# A nanobody interface with a Clostridium transcription factor

The starting design was a 125-residue nanobody (VHH) modelled against a Clostridium transcription factor, of which the target sequence may represent a single domain.

Target sequence: MEPTLISRAKLAERWDFENPNSLIKYENEGIISRNPNFKAPKYYMEEILRIESLGEINPLSPLERRRLERRIEQLERENKMLMQRLNNGKIALGF

Starting design: EVQLVESGGGLVQPGGSLRLSCAASGVTSEILSAGWFRQAPGKGREFVATHLNDGNSGRTNYADSVKGRFTISRDNAGNSVYLQMNSLRAEDTAVYYCLFEIAGPSDPDDSYDYWGQGTQVTVSS

Folding the sequences together gives this model.
Amino acid sequence: MEPTLISRAKLAERWDFENPNSLIKYENEGIISRNPNFKAPKYYMEEILRIESLGEINPLSPLERRRLERRIEQLERENKMLMQRLNNGKIALGF
Amino acid sequence: EVQLVESGGGLVQPGGSLRLSCAASGVTSEILSAGWFRQAPGKGREFVATHLNDGNSGRTNYADSVKGRFTISRDNAGNSVYLQMNSLRAEDTAVYYCLFEIAGPSDPDDSYDYWGQGTQVTVSS
């Protein structure tokens, strides 16, 4: 069962940000809304789940865009690494 | 261990009043806020009211649907929170949960939420 509320620190961990203060940018852009009813910074989990769901459906959402960028970087690193291994194998076999 | 004891729920006619109470024990860190949520059947938990500790008399927030009818307060020690519910309507029928927001030990952006087990409020003729 998902909690009703999530703190900024835990949301940063959930979205793989190193610094919770990175979420202030998304607050200022209106992507997430800090709950004004609490003293510590926190958010309604229903809003977070809705944003994550939009990322799966809407490829232009900020969260989905970030996930795709990370995936592209990962695939590019893997591709470079595999190409280097292939080239090293050709050298070892005298091609 | 933080323990919350809720009381004051019950059956009341429209236009009636109830007073909910919630007492916290076992609290070892600062209480940042205390408040109430409610959950009607088939719906998610809905914010009702909070009292935020600001070093003075505190700041209160209310859902628009209850403003002017409900009043949140805390005792002098701050370990109990109360919700005075006046002019009750059928749509106020729900399980009411108290909540204490308690400071994390090392990070001001991290806090722990402790929830009561809920008390039923039913507004019916």
């Amino acid at each position: 069962m998902e909690p009703t509320l999530i703190s900024r620190a835990k949301l940063a961990e959930r979205w793989d940000f190193e610094n919770p203060n990175s979420l202030i940018k998304y607050e200022n852009e209106g992507i997430i809304s800090r709950n004004p009813n609490f003293k510590a910074p926190k958010y309604y989990m229903e809003e977070i789940l809705r944003i994550e769901s939009l990322g799966e459906i809407n490829p232009l959402s900020p969260l989905e865009r970030r996930r795709l960028e990370r995936r592209i970087e990962q695939l590019e690193r893997e591709n470079k690494m595999l190409m280097q291994r292939l080239n090293n194998g050709k050298i070892a076999l005298g091609f | 261990e933080v323990q919350l004891v809720e009381s004051g729920g019950g059956l009341v006619q429209p236009g009636g009043s109830l007073r909910l109470s919630c007492a916290a024990s076992g609290v070892t860190s600062e209480i940042l806020s205390a408040g109430w949520f409610r959950q009607a059947p088939g719906k998610g938990r809905e914010f009702v009211a909070t009292h935020l500790n600001d070093g003075n008399s505190g700041r209160t927030n209310y859902a628009d649907s209850v403003k002017g009818r409900f009043t949140i307060s805390r005792d002098n020690a701050g370990n109990s929170v109360y919700l005075q519910m006046n002019s009750l309507r059928a749509e106020d029928t729900a399980v009411y949960y108290c909540l204490f927001e308690i400071a994390g030990p090392s990070d001001p952006d991290d806090s722990y939420d402790y929830w009561g087990q809920g008390t039923q409020v039913t507004v019916s003729s």

Numbering is sequential along each chain and follows no antibody scheme. All structures and binding effects, however plausible, were computed rather than measured.

The nanobody sat across the target loop running from P36 to P41. Binder residues F37, T50, L52, L99 and E101 surrounded target F38, while binder L32 and N53 met target K39. From CDR3, E101, S111 and D113 engaged target K42, and D109 and D110 reached the target helix bearing R8 and K10. Each variant was built on the best design so far, called the working design, and compared with it.

## Around target F38 and K39

The L99I form, edited in CDR3, was predicted to perform better against the target than the starting design. Both leucine and isoleucine rested against target F38, so the contacts did not explain the gain, although branching closer to the backbone may have fitted the ring better. L99I was carried forward.

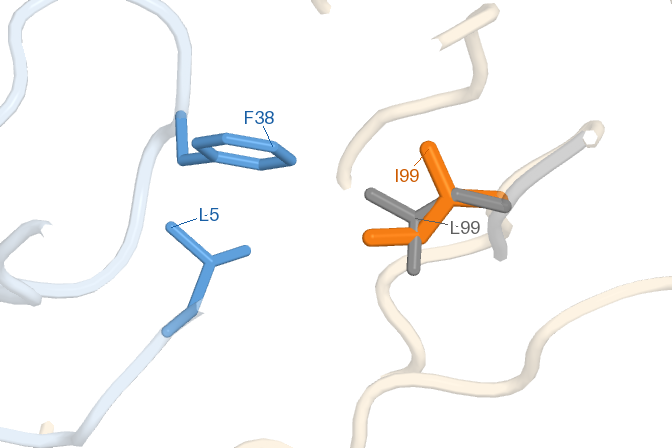
L99I is shown near target L5 and F38, with the old side chain in gray, the new one in orange and target residues in blue. Each close-up shows one of several predicted models, with close polar atoms joined by dashes; some don't hold up in repeat predictions, and the text doesn't count them.

L32F in CDR1 and L52S in CDR2 together left predicted binding about equal to that of the working design. F32 lay against target K39 as leucine had. S52 exchanged packing along target N37, F38 and K39 for a hydrogen bond to the N37 backbone. Binder E101 gained packing against K39, while binder N53 and N61 lost hydrogen bonds to the loop. These changes may have offset one another, and neither edit was kept.

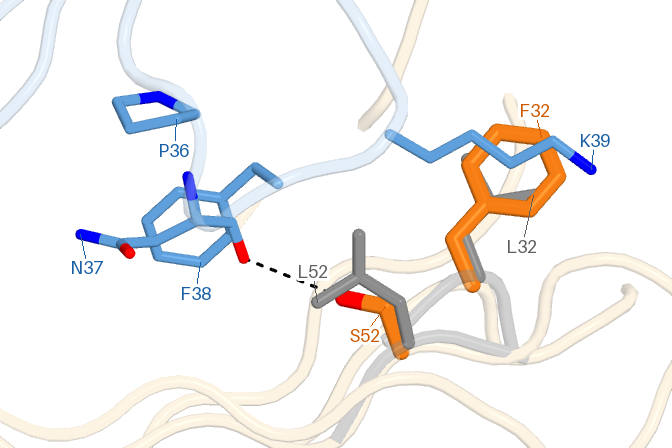
L52S and L32F are shown with target P36, N37, F38 and K39.

The binder carrying L52N alone underperformed the working design in predicted binding. Asparagine still touched target F38 and K39 and added hydrogen bonds to the N37 and K39 backbone, and binder D110 regained a starting salt bridge to target K10. However, binder L32 and N53 lost their contacts with K39, and E101 its packing against F38. Those losses may have outweighed the new bonds, and L52 stayed.

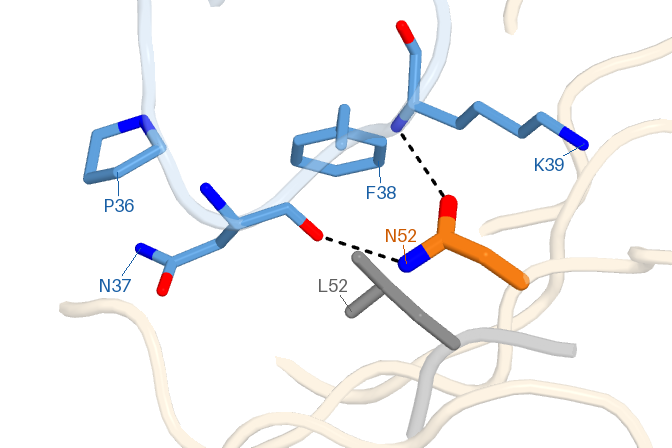
L52N is shown beside target P36 through K39.

## CDR contacts with the loop and target K42

The variant combining L52E, N53L and D109E was predicted to perform worse than the working design. Previously, L52 had covered target N37 to K39, the N53 backbone had bonded to K39, and D109 had leaned on target P41. The variant could not be placed reliably, so its contacts were unknown. A charge at position 52, beside the F38 ring, was one possible cost. The edits were dropped.

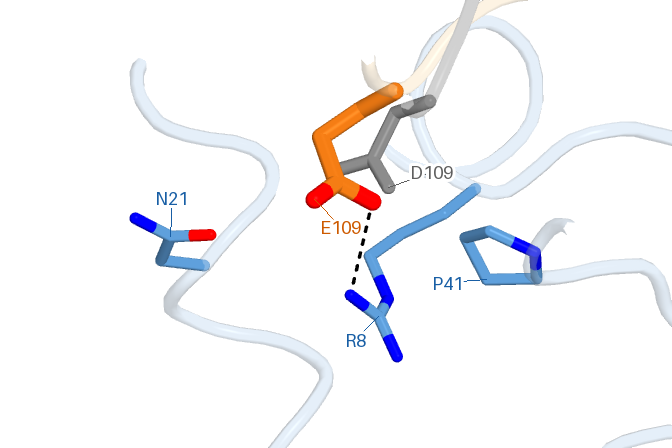
D109E is shown with target R8, N21 and P41.

E101D, D109G and S111Y, all in CDR3, made the binder far less potent in the predictions. E101 had bonded to the backbone of target K39 and A40 and paired with K42, D109 had touched P41, and S111 had grazed A40 and K42. No dependable binding arrangement emerged. Tyrosine may have crowded the site, or glycine loosened CDR3, but their effects were not separable and no edit was retained.

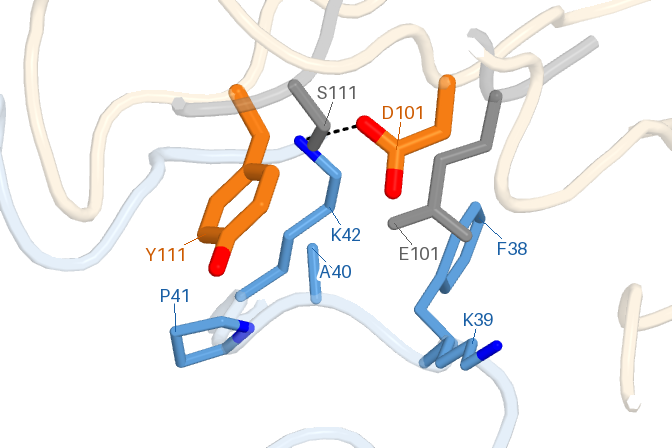
E101D and S111Y are shown beside target F38 through K42.

A binder bearing S33P, T50V and S111T fell far below the working design in computed binding and was set aside. S33 in CDR1 and S111 had made only glancing contacts, whereas T50 in CDR2 had bonded to the target N37 backbone and packed against F38. Valine lacks threonine's hydroxyl and proline restricts the backbone. Either could have mattered, but the variant's placement was too uncertain to tell.

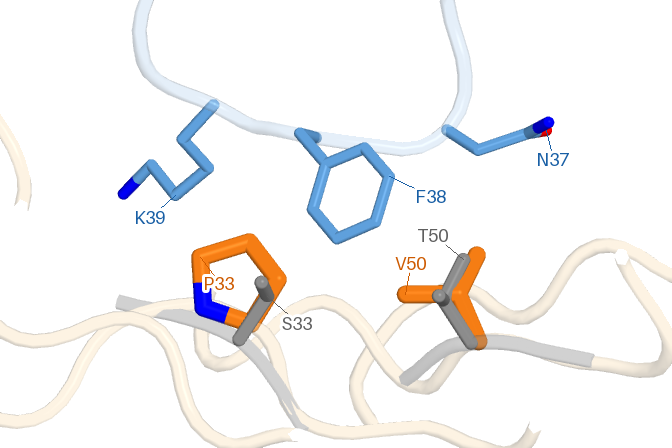
T50V and S33P are laid onto the earlier design's pose, near target N37, F38 and K39.

Against the target, the form with T50F, R59F and S111P was predicted to fare far worse than the working design. R59 in CDR2 had only brushed target P36. Phenylalanine at position 50 replaced a small hydrogen-bonding side chain with a ring, plausibly too large for the space beside target N37 and F38, while proline may have distorted CDR3. No reliable complex was available to confirm this, and the variant was discarded.

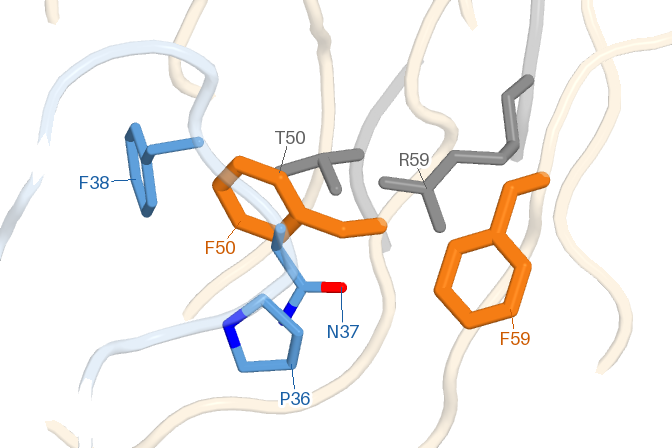
T50F and R59F are shown with target P36, N37 and F38.

S33W, E101L and D113W together greatly weakened predicted binding. E101 and D113 had each formed a salt bridge with target K42, which neither hydrophobic replacement could supply, and tryptophan added bulk where S33 had skimmed target F38. The new contacts could not be established, but leaving the lysine without acidic partners was a plausible cost. The working design was unchanged.

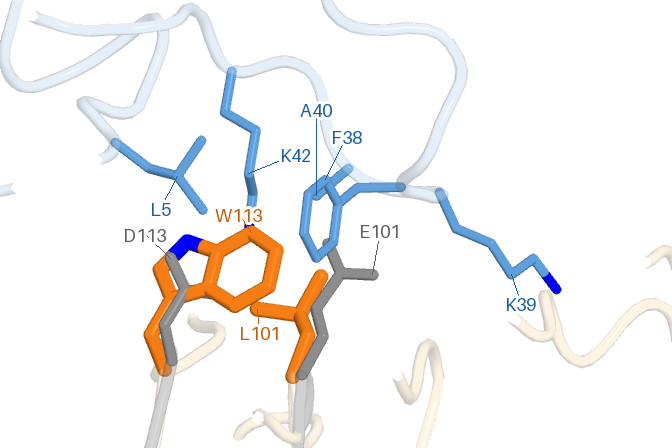
E101L and D113W are overlaid on the earlier design's pose, with target L5, F38, K39, A40 and K42.

The binder with R59S, I99T and S111N also trailed the working design by a wide predicted margin. Threonine put a smaller, polar group where I99 had met target F38, possibly weakening the hydrophobic cover of the ring. The other edits altered slight contacts with target P36, A40 and K42. With three edits and no settled pose, the cause remained open, and none was kept.

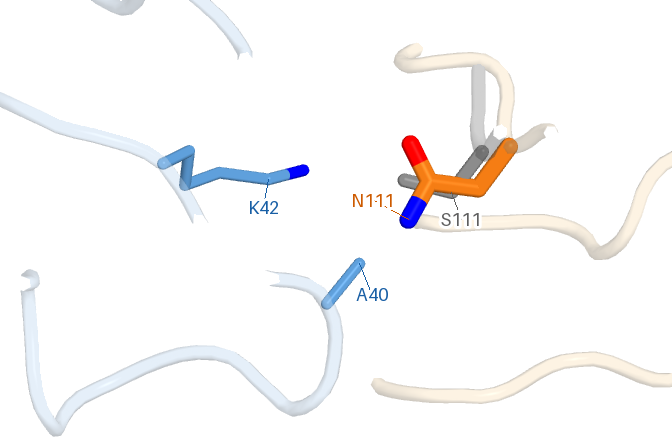
S111N is laid onto the earlier design's pose, beside target A40 and K42.

## CDR3 and its neighbours at the interface

The Y112L form was predicted to bind better than the working design. Neither tyrosine nor leucine at this CDR3 position made steady contact with the target. Nearby, binder D110 picked up packing against target A9 and a salt bridge with K10, while framework N61 lost its hydrogen bond to the target P36 backbone. The benefit may have been indirect, through the shape of CDR3. Y112L joined L99I in the working design.

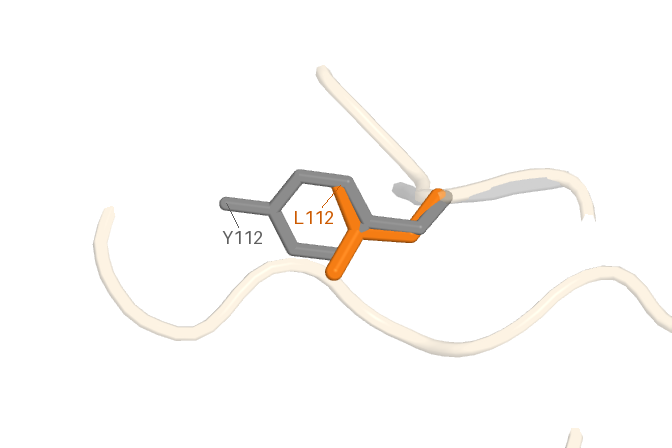
Y112L is shown with no target residue close enough to be drawn.

D109N with S111H left the binder far less potent by prediction. D109 had lain against target P41, and S111 now donated or accepted a hydrogen bond at target K42. The variant had no well-defined position on the target. Removing an acid near a basic surface and replacing a small hydroxyl with a ring were both possible penalties, and the pair was not adopted.

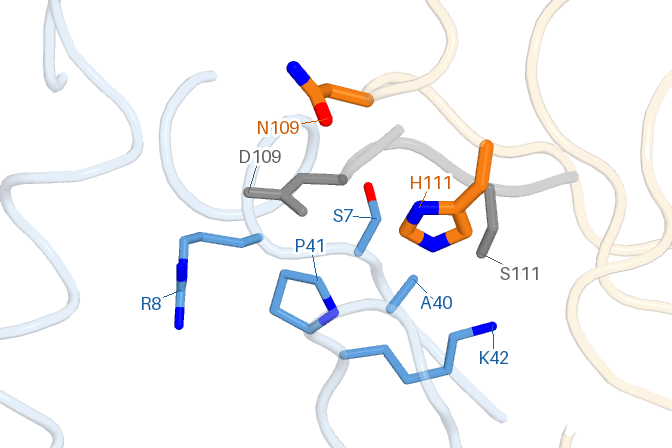
S111H and D109N are shown with target S7, R8, A40, P41 and K42.

The variant carrying T50I, N53D and E101L greatly underperformed the working design in modelled binding and was dropped. It lacked both the hydroxyl that had bonded to the target N37 backbone and the carboxylate that had engaged target K39, A40 and K42. N53 had bonded to K39 through its backbone, making that edit harder to interpret. Lost polar contacts were a reasonable explanation, although no trustworthy pose was obtained.

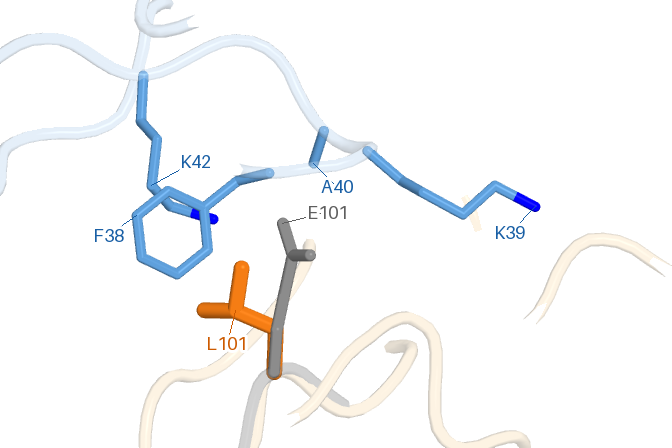
E101L is superimposed on the earlier design's pose, near target F38, K39, A40 and K42.

With N53T and E101D, the binder was predicted to perform better than the working design. T53 preserved the backbone hydrogen bond to target K39. The shorter D101 kept the K42 salt bridge and packed against F38 and K42, but gave up the bonds to the K39 and A40 backbone. Binder S33 now met F38 and bonded to the K39 backbone, and the D109 backbone bonded to target S7. A shorter acid may have let the loop settle toward CDR1, which would suggest that the earlier loss with E101D depended on its companion edits or background. Neither edit was isolated, and both were carried forward.

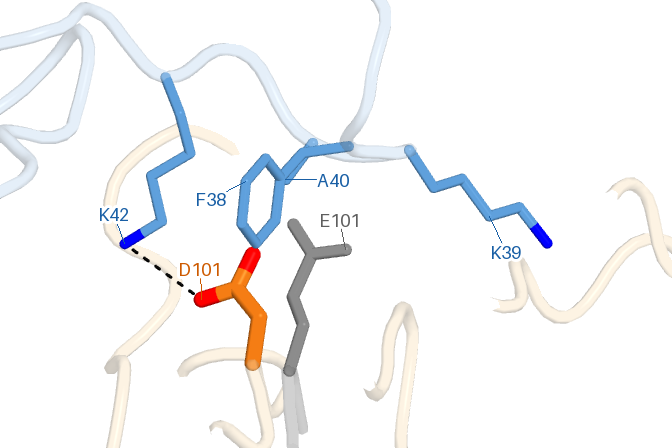
E101D is shown with target F38, K39, A40 and K42.

## CDR1 and the surroundings of target K39

L32H, D101S and S111I sharply reduced expected binding relative to the working design. L32 had rested on target K39, while D101 and S111 had held target K42 through a salt bridge and hydrogen bonds. The edits removed a charge and a hydroxyl from those two positions, which may have left K42 poorly matched. The new geometry was unresolved, and the edits were not kept.

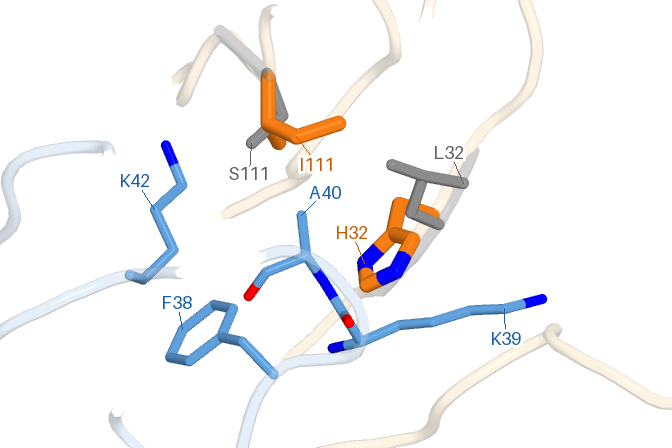
S111I and L32H are laid onto the earlier design's pose, with target F38, K39, A40 and K42.

The binder carrying only S33L fell far short of the working design in predicted binding. Leucine still touched target F38 but lost serine's hydrogen bond to the K39 backbone. Binder T50 and L52 also came away from F38, and framework F37 from target T4. The larger side chain appeared to displace its neighbours around the ring, so S33 was retained.

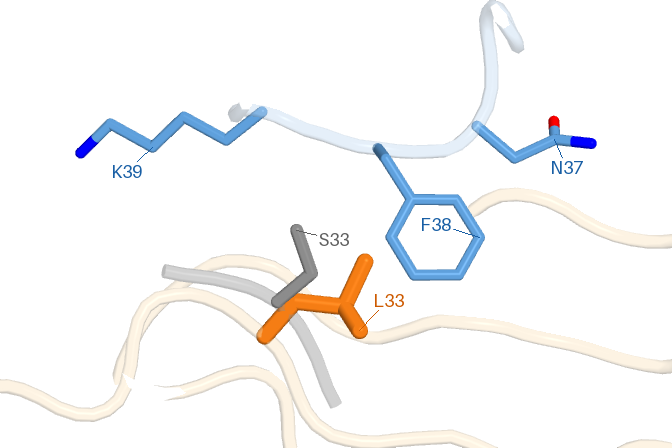
S33L is shown beside target N37, F38 and K39.

The form with S33R, D109L and S111Y was computed to perform far worse than the working design. D109 had by now formed a salt bridge with target R8 and backbone hydrogen bonds with S7 and A9, and the two serines had bonded to K39 and K42. Leucine could not pair with R8, and both serine replacements were bulky. Any of these might have explained the lack of a reliable pose, and all were dropped.

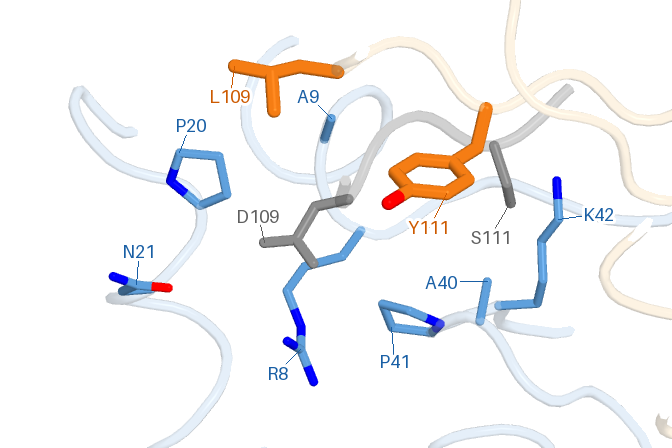
D109L and S111Y are overlaid on the earlier design's pose, near target residues including R8, A9, P41 and K42.

L32G alone made the binder far less potent in the model. Leucine had packed against target K39, whereas glycine made no lasting contact. Binder N61 traded packing on target N37 for a hydrogen bond to the P36 backbone, and framework W115 lost contact with target L5. Since phenylalanine had preserved the K39 contact earlier, position 32 probably served to cover the lysine's hydrocarbon stem, though added flexibility could also have contributed. L32 stayed.

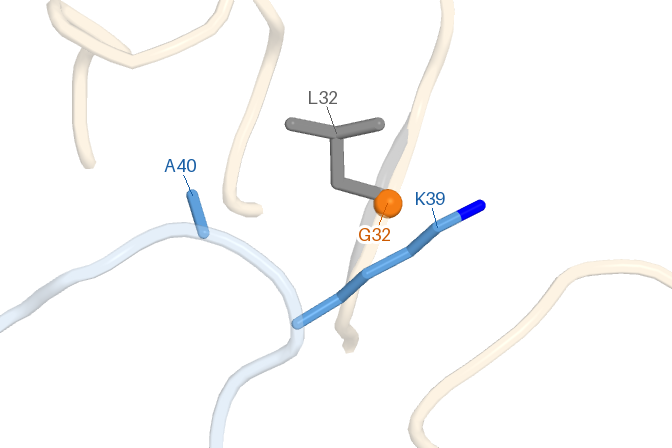
L32G is shown with target K39 and A40.

## CDR2 and the helix-facing side of CDR3

The binder bearing D54M in CDR2 lagged far behind the working design in predicted binding. D54 had made only marginal contact with target K39, and the variant could not be positioned with confidence. So slight a contact did not explain the loss, although the acid may have attracted the lysine from a distance or supported the shape of CDR2. D54 was kept.

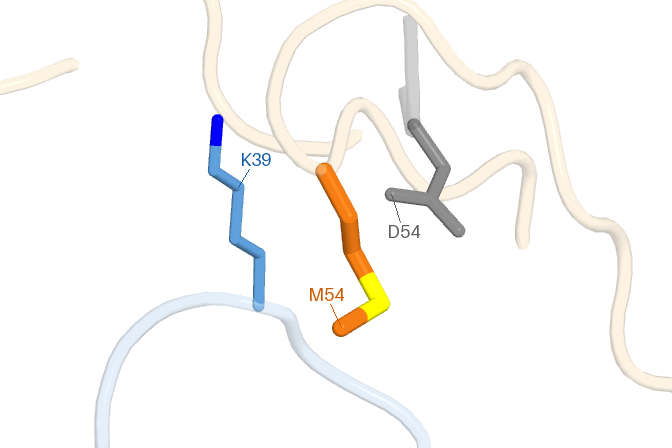
D54M is shown near target K39.

The variant combining L52N, G104I and D110N was predicted to perform better than the working design. N52 retained leucine's packing against target F38 and K39 and added hydrogen bonds to the N37 and K39 backbone. In CDR3, position 104 made no steady contact before or after. N110 stayed against target A9 and replaced the K10 salt bridge with hydrogen bonds to S7 and K10, while binder D109 gained packing on A9 and P20 and lost its bond to S7. L52N alone had been unfavorable in an earlier background, but here binder positions 32 and 53 kept their hold on K39. No single edit could be credited, and all three were carried forward.

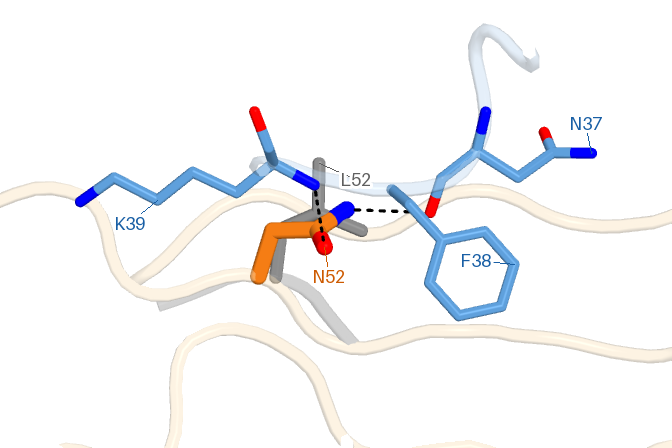
L52N is shown with target N37, F38 and K39.

## The complete interface

This last variant was the best overall. It carried L52N, N53T, L99I, E101D, G104I, D110N and Y112L, had a confidently modelled interface, and was predicted to bind far better than the starting design.

Final design: EVQLVESGGGLVQPGGSLRLSCAASGVTSEILSAGWFRQAPGKGREFVATHNTDGNSGRTNYADSVKGRFTISRDNAGNSVYLQMNSLRAEDTAVYYCIFDIAIPSDPDNSLDYWGQGTQVTVSS

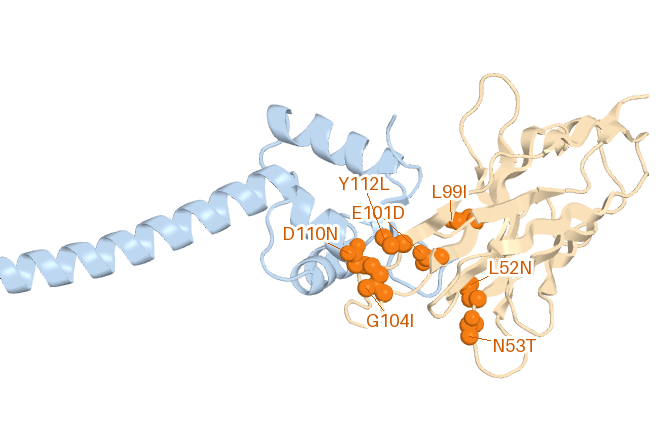
The final complex is shown with the target in pale blue, the binder in pale orange and side chains that differ from the start as orange spheres.

The predictions favored a binder that enclosed target F38 while hydrogen bonding to the loop backbone on either side. Binder F37 and I99 supplied hydrophobic packing, and the small hydroxyl side chains of S33 and T50 both touched the ring and bonded to the loop. Target K39 was best served by a sizeable nonpolar residue at binder position 32, with D54 retained nearby. Whether leucine or asparagine suited position 52 depended on the surrounding sequence.

At target K42, the favored designs kept acids at binder positions 101 and 113 and serine at 111. At the target helix, binder D109 paired with R8, while a neutral amide at position 110 could serve K10. Leucine was preferred to tyrosine at 112 despite making no steady contact.

The clearest changes to avoid were bulk at position 33, removal of the side chain at 32 and methionine at 54, each predicted to be very costly alone. Every variant that replaced T50 or S111, or removed the acid at 101, was also predicted to bind far worse, although those edits were only ever tried alongside others.